User: The target is a Tat pathway signal protein from Alphaproteobacteria.

Target sequence: MKKLAALLMLATALSAPSMAMARDVSIQTSLVQYSGHAAYLAVYLTNPDGSYNSTLWVSGHKTKYYGDLRGWARAVSRGGSLNLDGITGASVGSGDTLTVHANLADTLLDAGYQIRVDSAVENGGQYADDAVIDLTSTPATASGTGYVNTISLGL

Starting nanobody, numbered sequentially along the chain: EVQLVESGGGLVQPGGSLRLSCAASGFTFSDYIMSWVRQAPGKGLEWIGRINPDGLIAYNPSLKSLVTISRDNSKNTLYLQMNSLRAEDTATYYCAKAAGPGGGGGDRLNAYDYWGQGTTVTVSS

Computed backbone of the complex, before any changes:
Amino acid sequence: MKKLAALLMLATALSAPSMAMARDVSIQTSLVQYSGHAAYLAVYLTNPDGSYNSTLWVSGHKTKYYGDLRGWARAVSRGGSLNLDGITGASVGSGDTLTVHANLADTLLDAGYQIRVDSAVENGGQYADDAVIDLTSTPATASGTGYVNTISLGL
Amino acid sequence: EVQLVESGGGLVQPGGSLRLSCAASGFTFSDYIMSWVRQAPGKGLEWIGRINPDGLIAYNPSLKSLVTISRDNSKNTLYLQMNSLRAEDTATYYCAKAAGPGGGGGDRLNAYDYWGQGTTVTVSS
């Protein structure tokens, strides 16, 4: 038993040369003040070449409006079917802030990956790539170009 | 040729208010995102905010309580209202035009292709 316990401890130390690390990343998306319905948002990750990687969150429950999030919808359609279980929530009101928590591999940081936000409002505008921010190992903020005021990355 | 001419700068006491104007010509003003940017002495450029053709406005969060951006498309004029001014608001204030209609802008200053000469605001007693 002592020899087996020593081997397990030694094997654990020796057999873990480079472990993939991950951390909780907060993504805060604040909306401008506007007149109109609460916004649908898609918060998603793109690869360094701009292709779709994964969806982090979708704000808005009516799937008939998901096509209005045009950059996200196009990117997802190339990847096949999408499972949104556990990553959807209510649409976001004018002037409100959405906070998304995602556990992301450290290898994605400082490697050219980007977090993108598309926004759309029923009877309003549609803004693909409304906000784009690099996925970096340090906190960052960027402005949006449509309904998004700012997107902030917390690590 | 595209021209942006800022005006309305000057000396103002702390706690005072000031309205800056940016007269635009040489392009279809109503099609473009317009932005205000400032540079304090010895500092880098600080984005203040932008206003879209449809009236959507985004602000630098650290400045949101100080400023209001507006535009009058019939006069080709962009405005910056500043209230409760402090000494740290002393800067040269620029207006900037987004490079393409319907896109670009925000705090990414490389997205603006034309800039005015600036108007200087000094907040001092």

All structures and binding effects here are computed, not measured.

What happens when the binder takes R to Y at position 50, L to T at position 56 and I to L at position 57?

Reply: The modelled interaction gets much weaker. In the starting CDR2, R50 hydrogen-bonds to the backbone of the target's G144, T145, G146 and V148, L56 rests against V32, Y127, G146 and Y147, and I57 only grazes the surface. The mutant has no reliable pose. Tyrosine probably cannot reproduce arginine's spread of hydrogen bonds, though the mutations are not tested separately. The starting design remains the baseline.

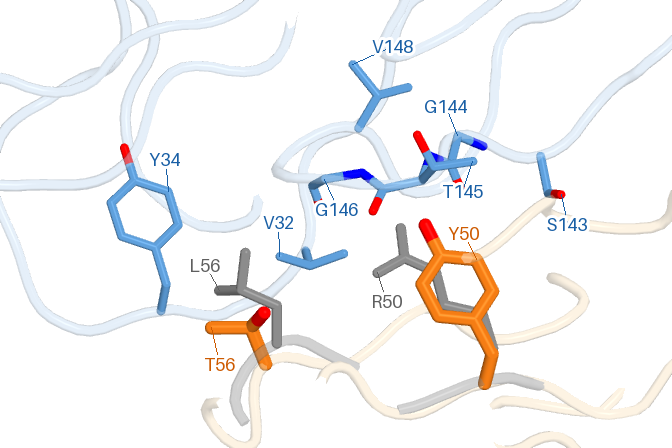
R to Y at position 50 and L to T at position 56, overlaid on the baseline pose, with old side chains gray, new ones orange and target residues, including V32 and T145, blue. Here and below, any dashes link polar atoms that lie close in one sampled model; the text counts only contacts that most of the models share.

User: What about R to L at position 50 with N to S at position 52?

Reply: The predicted effect is strongly negative. The binder's N52 joins R50 in bonding to the target loop, through the backbone of T145. Leucine's side chain cannot hydrogen-bond, and serine may be too short to reach. With no dependable placement for the mutant, that explanation is an inference.

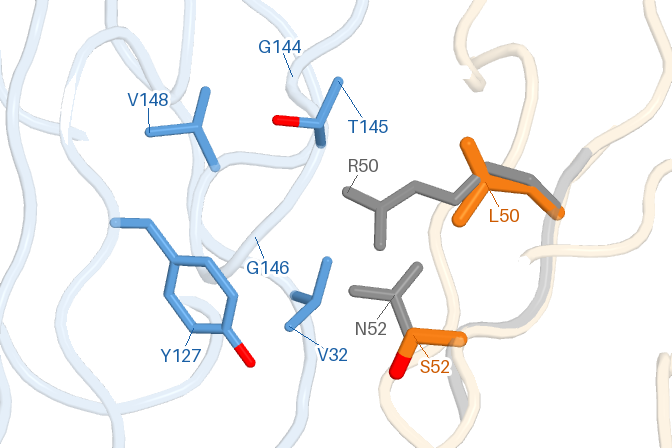
R to L at position 50 and N to S at position 52, overlaid on the baseline pose by the target's G144 to G146.

User: And R to L at position 50 with D to F at position 54?

Reply: This pair makes the modelled interaction far weaker, leaving no convincing pose. Along with R50's polar group, it removes the carboxylate that bonds to the target's Y127. Every mutant lacking R50 fares badly, which suggests the arginine matters, although it never changes alone.

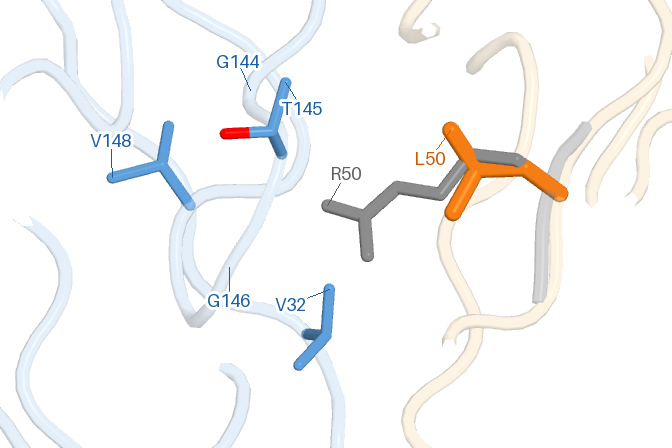
R to L at position 50, overlaid on the baseline pose near the target's G144, T145, G146 and V148.

User: In CDR3, what does G to T at position 106 do?

Reply: It has a large negative predicted effect. G106 only brushes the target's S143, G144 and T145, so lost contacts hardly explain why the mutant cannot be placed reliably. A branched side chain may crowd this spot or restrict the loop's shape in its present sequence.

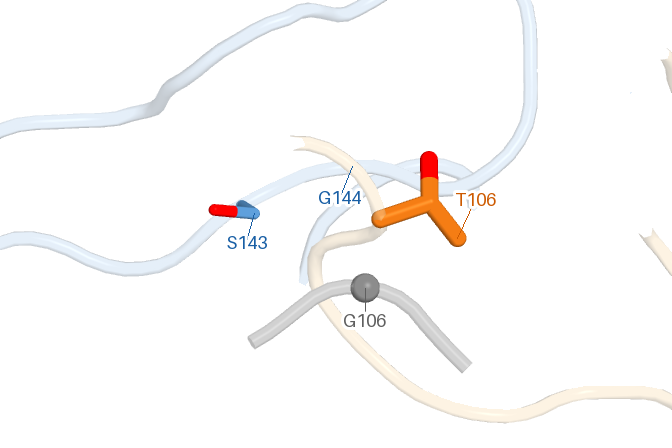
G to T at position 106, beside the target's S143 and G144.

User: How about L to V at position 56 with G to E at position 104?

Reply: The modelled interaction becomes much weaker, and the pose is uncertain. Valine may fall short of the hydrophobic patch that leucine covers around the target's V32, Y127 and Y147. Glutamate adds bulk and charge where glycine skims the target's T145. Either could be responsible.

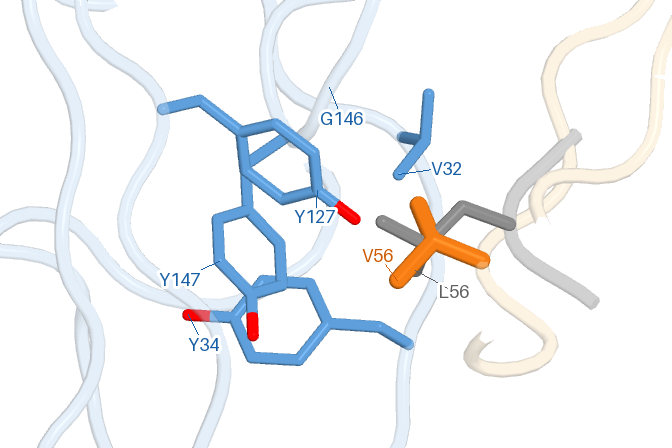
L to V at position 56, among the target's V32, Y127 and Y147.

User: What comes of L to A at position 56 with I to W at position 57?

Reply: The predicted effect is again strongly negative, with no trustworthy pose. Alanine gives up most of leucine's hydrophobic surface, while tryptophan is a large addition where I57 lightly meets the target's V32 and N149. Each mutant with a smaller residue at 56 does poorly, though always alongside another mutation.

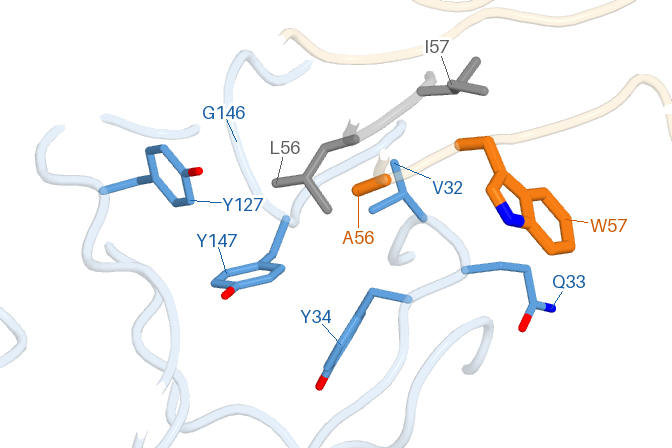
L to A at position 56 and I to W at position 57, near the target's V32, Y127 and Y147.

User: Suppose G to T at position 106 comes with D to L at position 107?

Reply: The modelled interaction gets stronger, and this mutant becomes the baseline. D107 lies against the target's A142 and S143 and hydrogen-bonds to the latter, whereas L107 leans on T145. T106 now bonds to the backbone of the target's V132. The binder's own backbone also gains hydrogen bonds, from G104 to T145 and from G105 to the backbone of D129.

Since threonine alone is so damaging, leucine rescues it, perhaps by letting CDR3 settle differently once aspartate's bonds are gone. Leucine's effect alone is unknown.

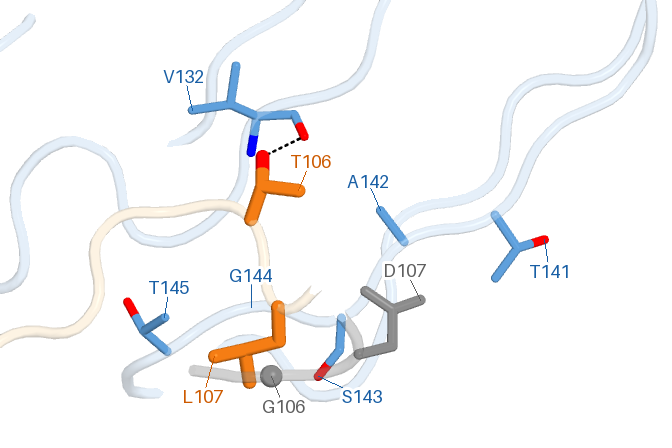
D to L at position 107 and G to T at position 106, with the target's V132, S143 and T145.

User: What does D to E at position 54 do to that baseline?

Reply: The predicted effect is strongly positive, and the mutation is carried forward. Both acids hydrogen-bond to the target's Y127, while the binder's framework residue P61 loses its contact with T150. Glutamate's extra methylene may let it meet the tyrosine with better geometry, but the contacts do not explain so large a gain.

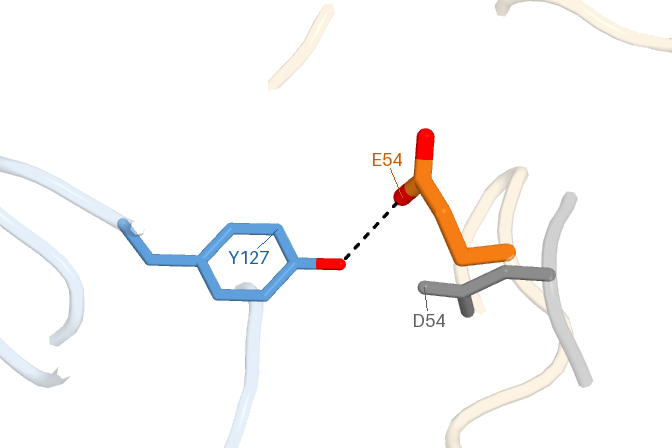
D to E at position 54, beside the target's Y127.

User: And G to R at position 100, G to T at position 103 and Y to F at position 112?

Reply: Together they make the modelled interaction stronger, so all three join the baseline. Where G103 scarcely reaches the target's T145, T103 sits against both T145 and Y127, and the binder's L107 adds packing with S143. Positions 100 and 112 make no lasting target contact before or after. Threonine's added surface is the most visible explanation, but the other mutations could help by shaping CDR3.

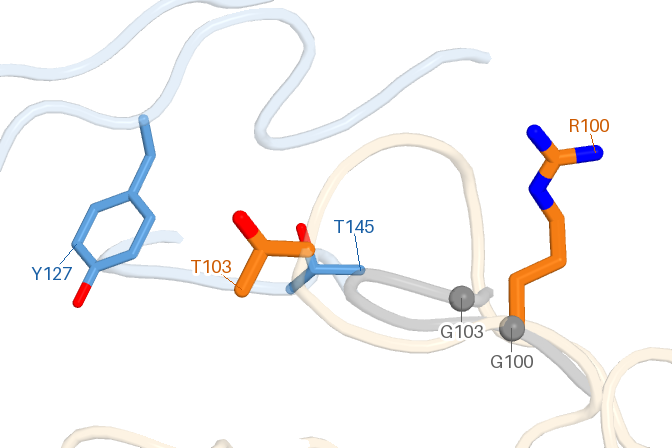
G to T at position 103 and G to R at position 100 with the target's Y127 and T145, the old binder overlaid on the new pose.

User: What about Y to E at position 59 with G to N at position 105?

Reply: The predicted effect is negative, so the baseline stands. Position 59 keeps its backbone hydrogen bond to the target's N149. N105, however, loses glycine's backbone pairing with the target's D129, and the binder's L107 stops packing against S143. Glycine may allow a turn that suits asparagine less well, though a cost from the new charge at 59 cannot be excluded.

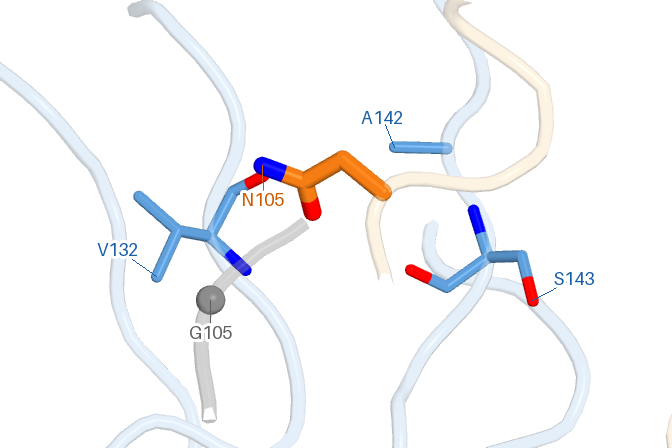
G to N at position 105 with the target's V132, A142 and S143, the old binder overlaid on the new pose.

User: How does Y to L at position 59 fare?

Reply: The modelled interaction is essentially unchanged, and the baseline keeps tyrosine. The bond to the target's N149 comes from the backbone, so leucine makes it too, and the aromatic ring seems dispensable. The baseline's backbone pairing between L107 and the target's S143 disappears without an evident cost.

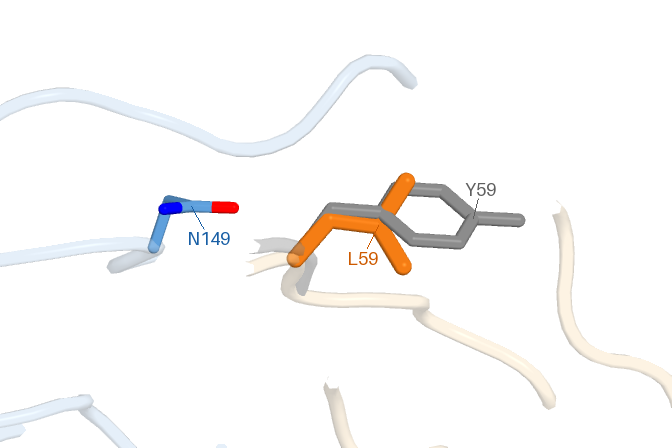
Y to L at position 59, next to the target's N149.

User: What follows from I to V at position 33 with N to F at position 52?

Reply: The result is a far weaker modelled interaction, without a credible pose. Both original residues engage the target's T145: I33 presses against it from CDR1, and N52 bonds to its backbone. Valine has less reach, and phenylalanine replaces a polar amide with a bulky ring, so either may disturb the fit around that loop.

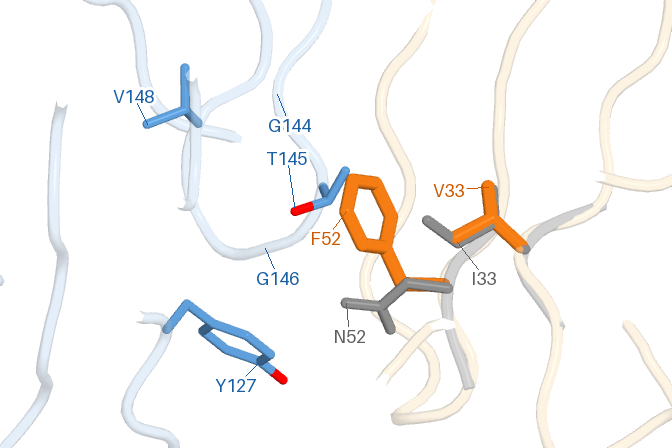
N to F at position 52 and I to V at position 33, overlaid on the baseline pose near the target's Y127 and T145.

User: And T to Q at position 106?

Reply: The predicted effect is about neutral, and threonine stays. Glutamine gives up the bond to the target's V132 backbone, but lies against V132 and reaches Q114 with a new hydrogen bond. The binder's L107 loses its packing and backbone pairing with S143. The gains and losses appear to cancel.

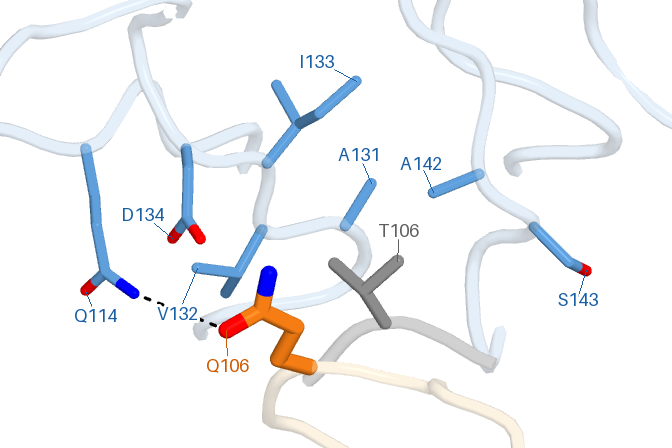
T to Q at position 106, with the target's Q114, V132 and S143.

User: What happens with T to G at position 103, T to G at position 106 and L to D at position 107?

Reply: The modelled interaction gets weaker, so these returns to the starting residues are dropped. Position 103 loses its packing with the target's Y127 and T145, position 106 loses its bond to V132, and D107 finds no stable partner. The backbone bonds from the binder's G104 and G105 go too, suggesting that the replaced side chains together help hold CDR3 against the target.

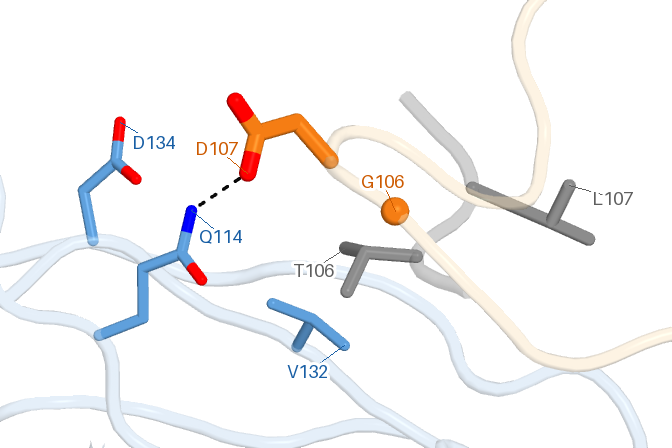
L to D at position 107 and T to G at position 106 with the target's Q114, V132 and D134, the old binder overlaid on the new pose.

User: How about A to G at position 99, T to Q at position 106 and L to Y at position 107?

Reply: The predicted effect is negative, and the baseline holds. Y107 rests on the target's T141 and A142 instead of S143 and T145, Q106 merely grazes S143, and position 99 still has no steady contact. The binder's P61 regains the target's T150, but T103 loses its packing and G104 its bond to T145. Since glutamine alone is tolerated, the larger tyrosine may be displacing the loop, although added flexibility at 99 could contribute.

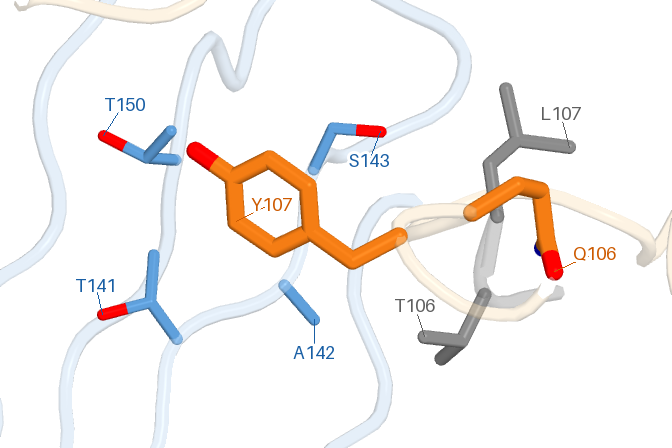
L to Y at position 107 and T to Q at position 106 with the target's T141, A142 and S143, the old binder overlaid on the new pose.

User: Which design comes out best, and what does this target want from a binder?

Reply: The best predicted design is: EVQLVESGGGLVQPGGSLRLSCAASGFTFSDYIMSWVRQAPGKGLEWIGRINPEGLIAYNPSLKSLVTISRDNSKNTLYLQMNSLRAEDTATYYCAKAARPGTGGTLRLNAFDYWGQGTTVTVSS

It carries D to E at position 54, G to R at position 100, G to T at positions 103 and 106, D to L at position 107 and Y to F at position 112. Its modelled interaction is much stronger than the starting design's, and its interface is predicted with confidence.

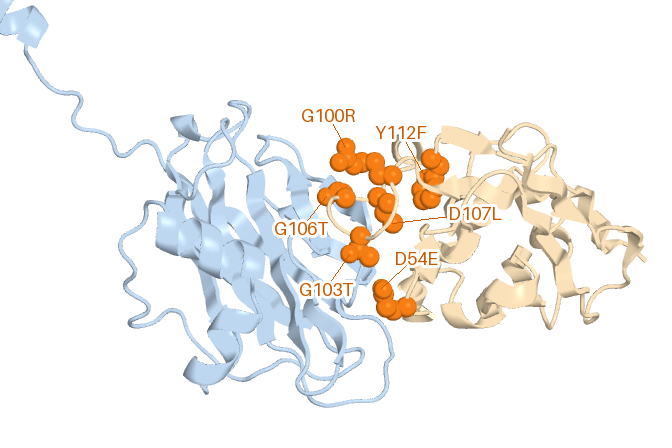
The final complex, with the target pale blue, the binder pale orange and side chains that differ from the start as orange spheres.

The predictions favor a binder that surrounds the target's loop from G144 to V148. In CDR2, that means hydrogen-bonding side chains for the exposed backbone, as in R50 and N52, a leucine-sized hydrophobic residue at 56, and glutamate over aspartate at 54, facing the target's Y127. The binder's I33, W47 and A58 add packing against T145, S143 and N149, respectively.

In CDR3, they favor threonine at 103, glycines at 104 and 105 for close backbone contact, and threonine or glutamine at 106 accompanied by leucine at 107. Position 59, in CDR2, bonds through its backbone and accepts leucine as well as tyrosine.

They disfavor T106 beside D107. On the less direct evidence of combined mutations, they also argue against replacing R50 or N52, shrinking L56, adding side chains at 104 or 105, and placing tyrosine at 107.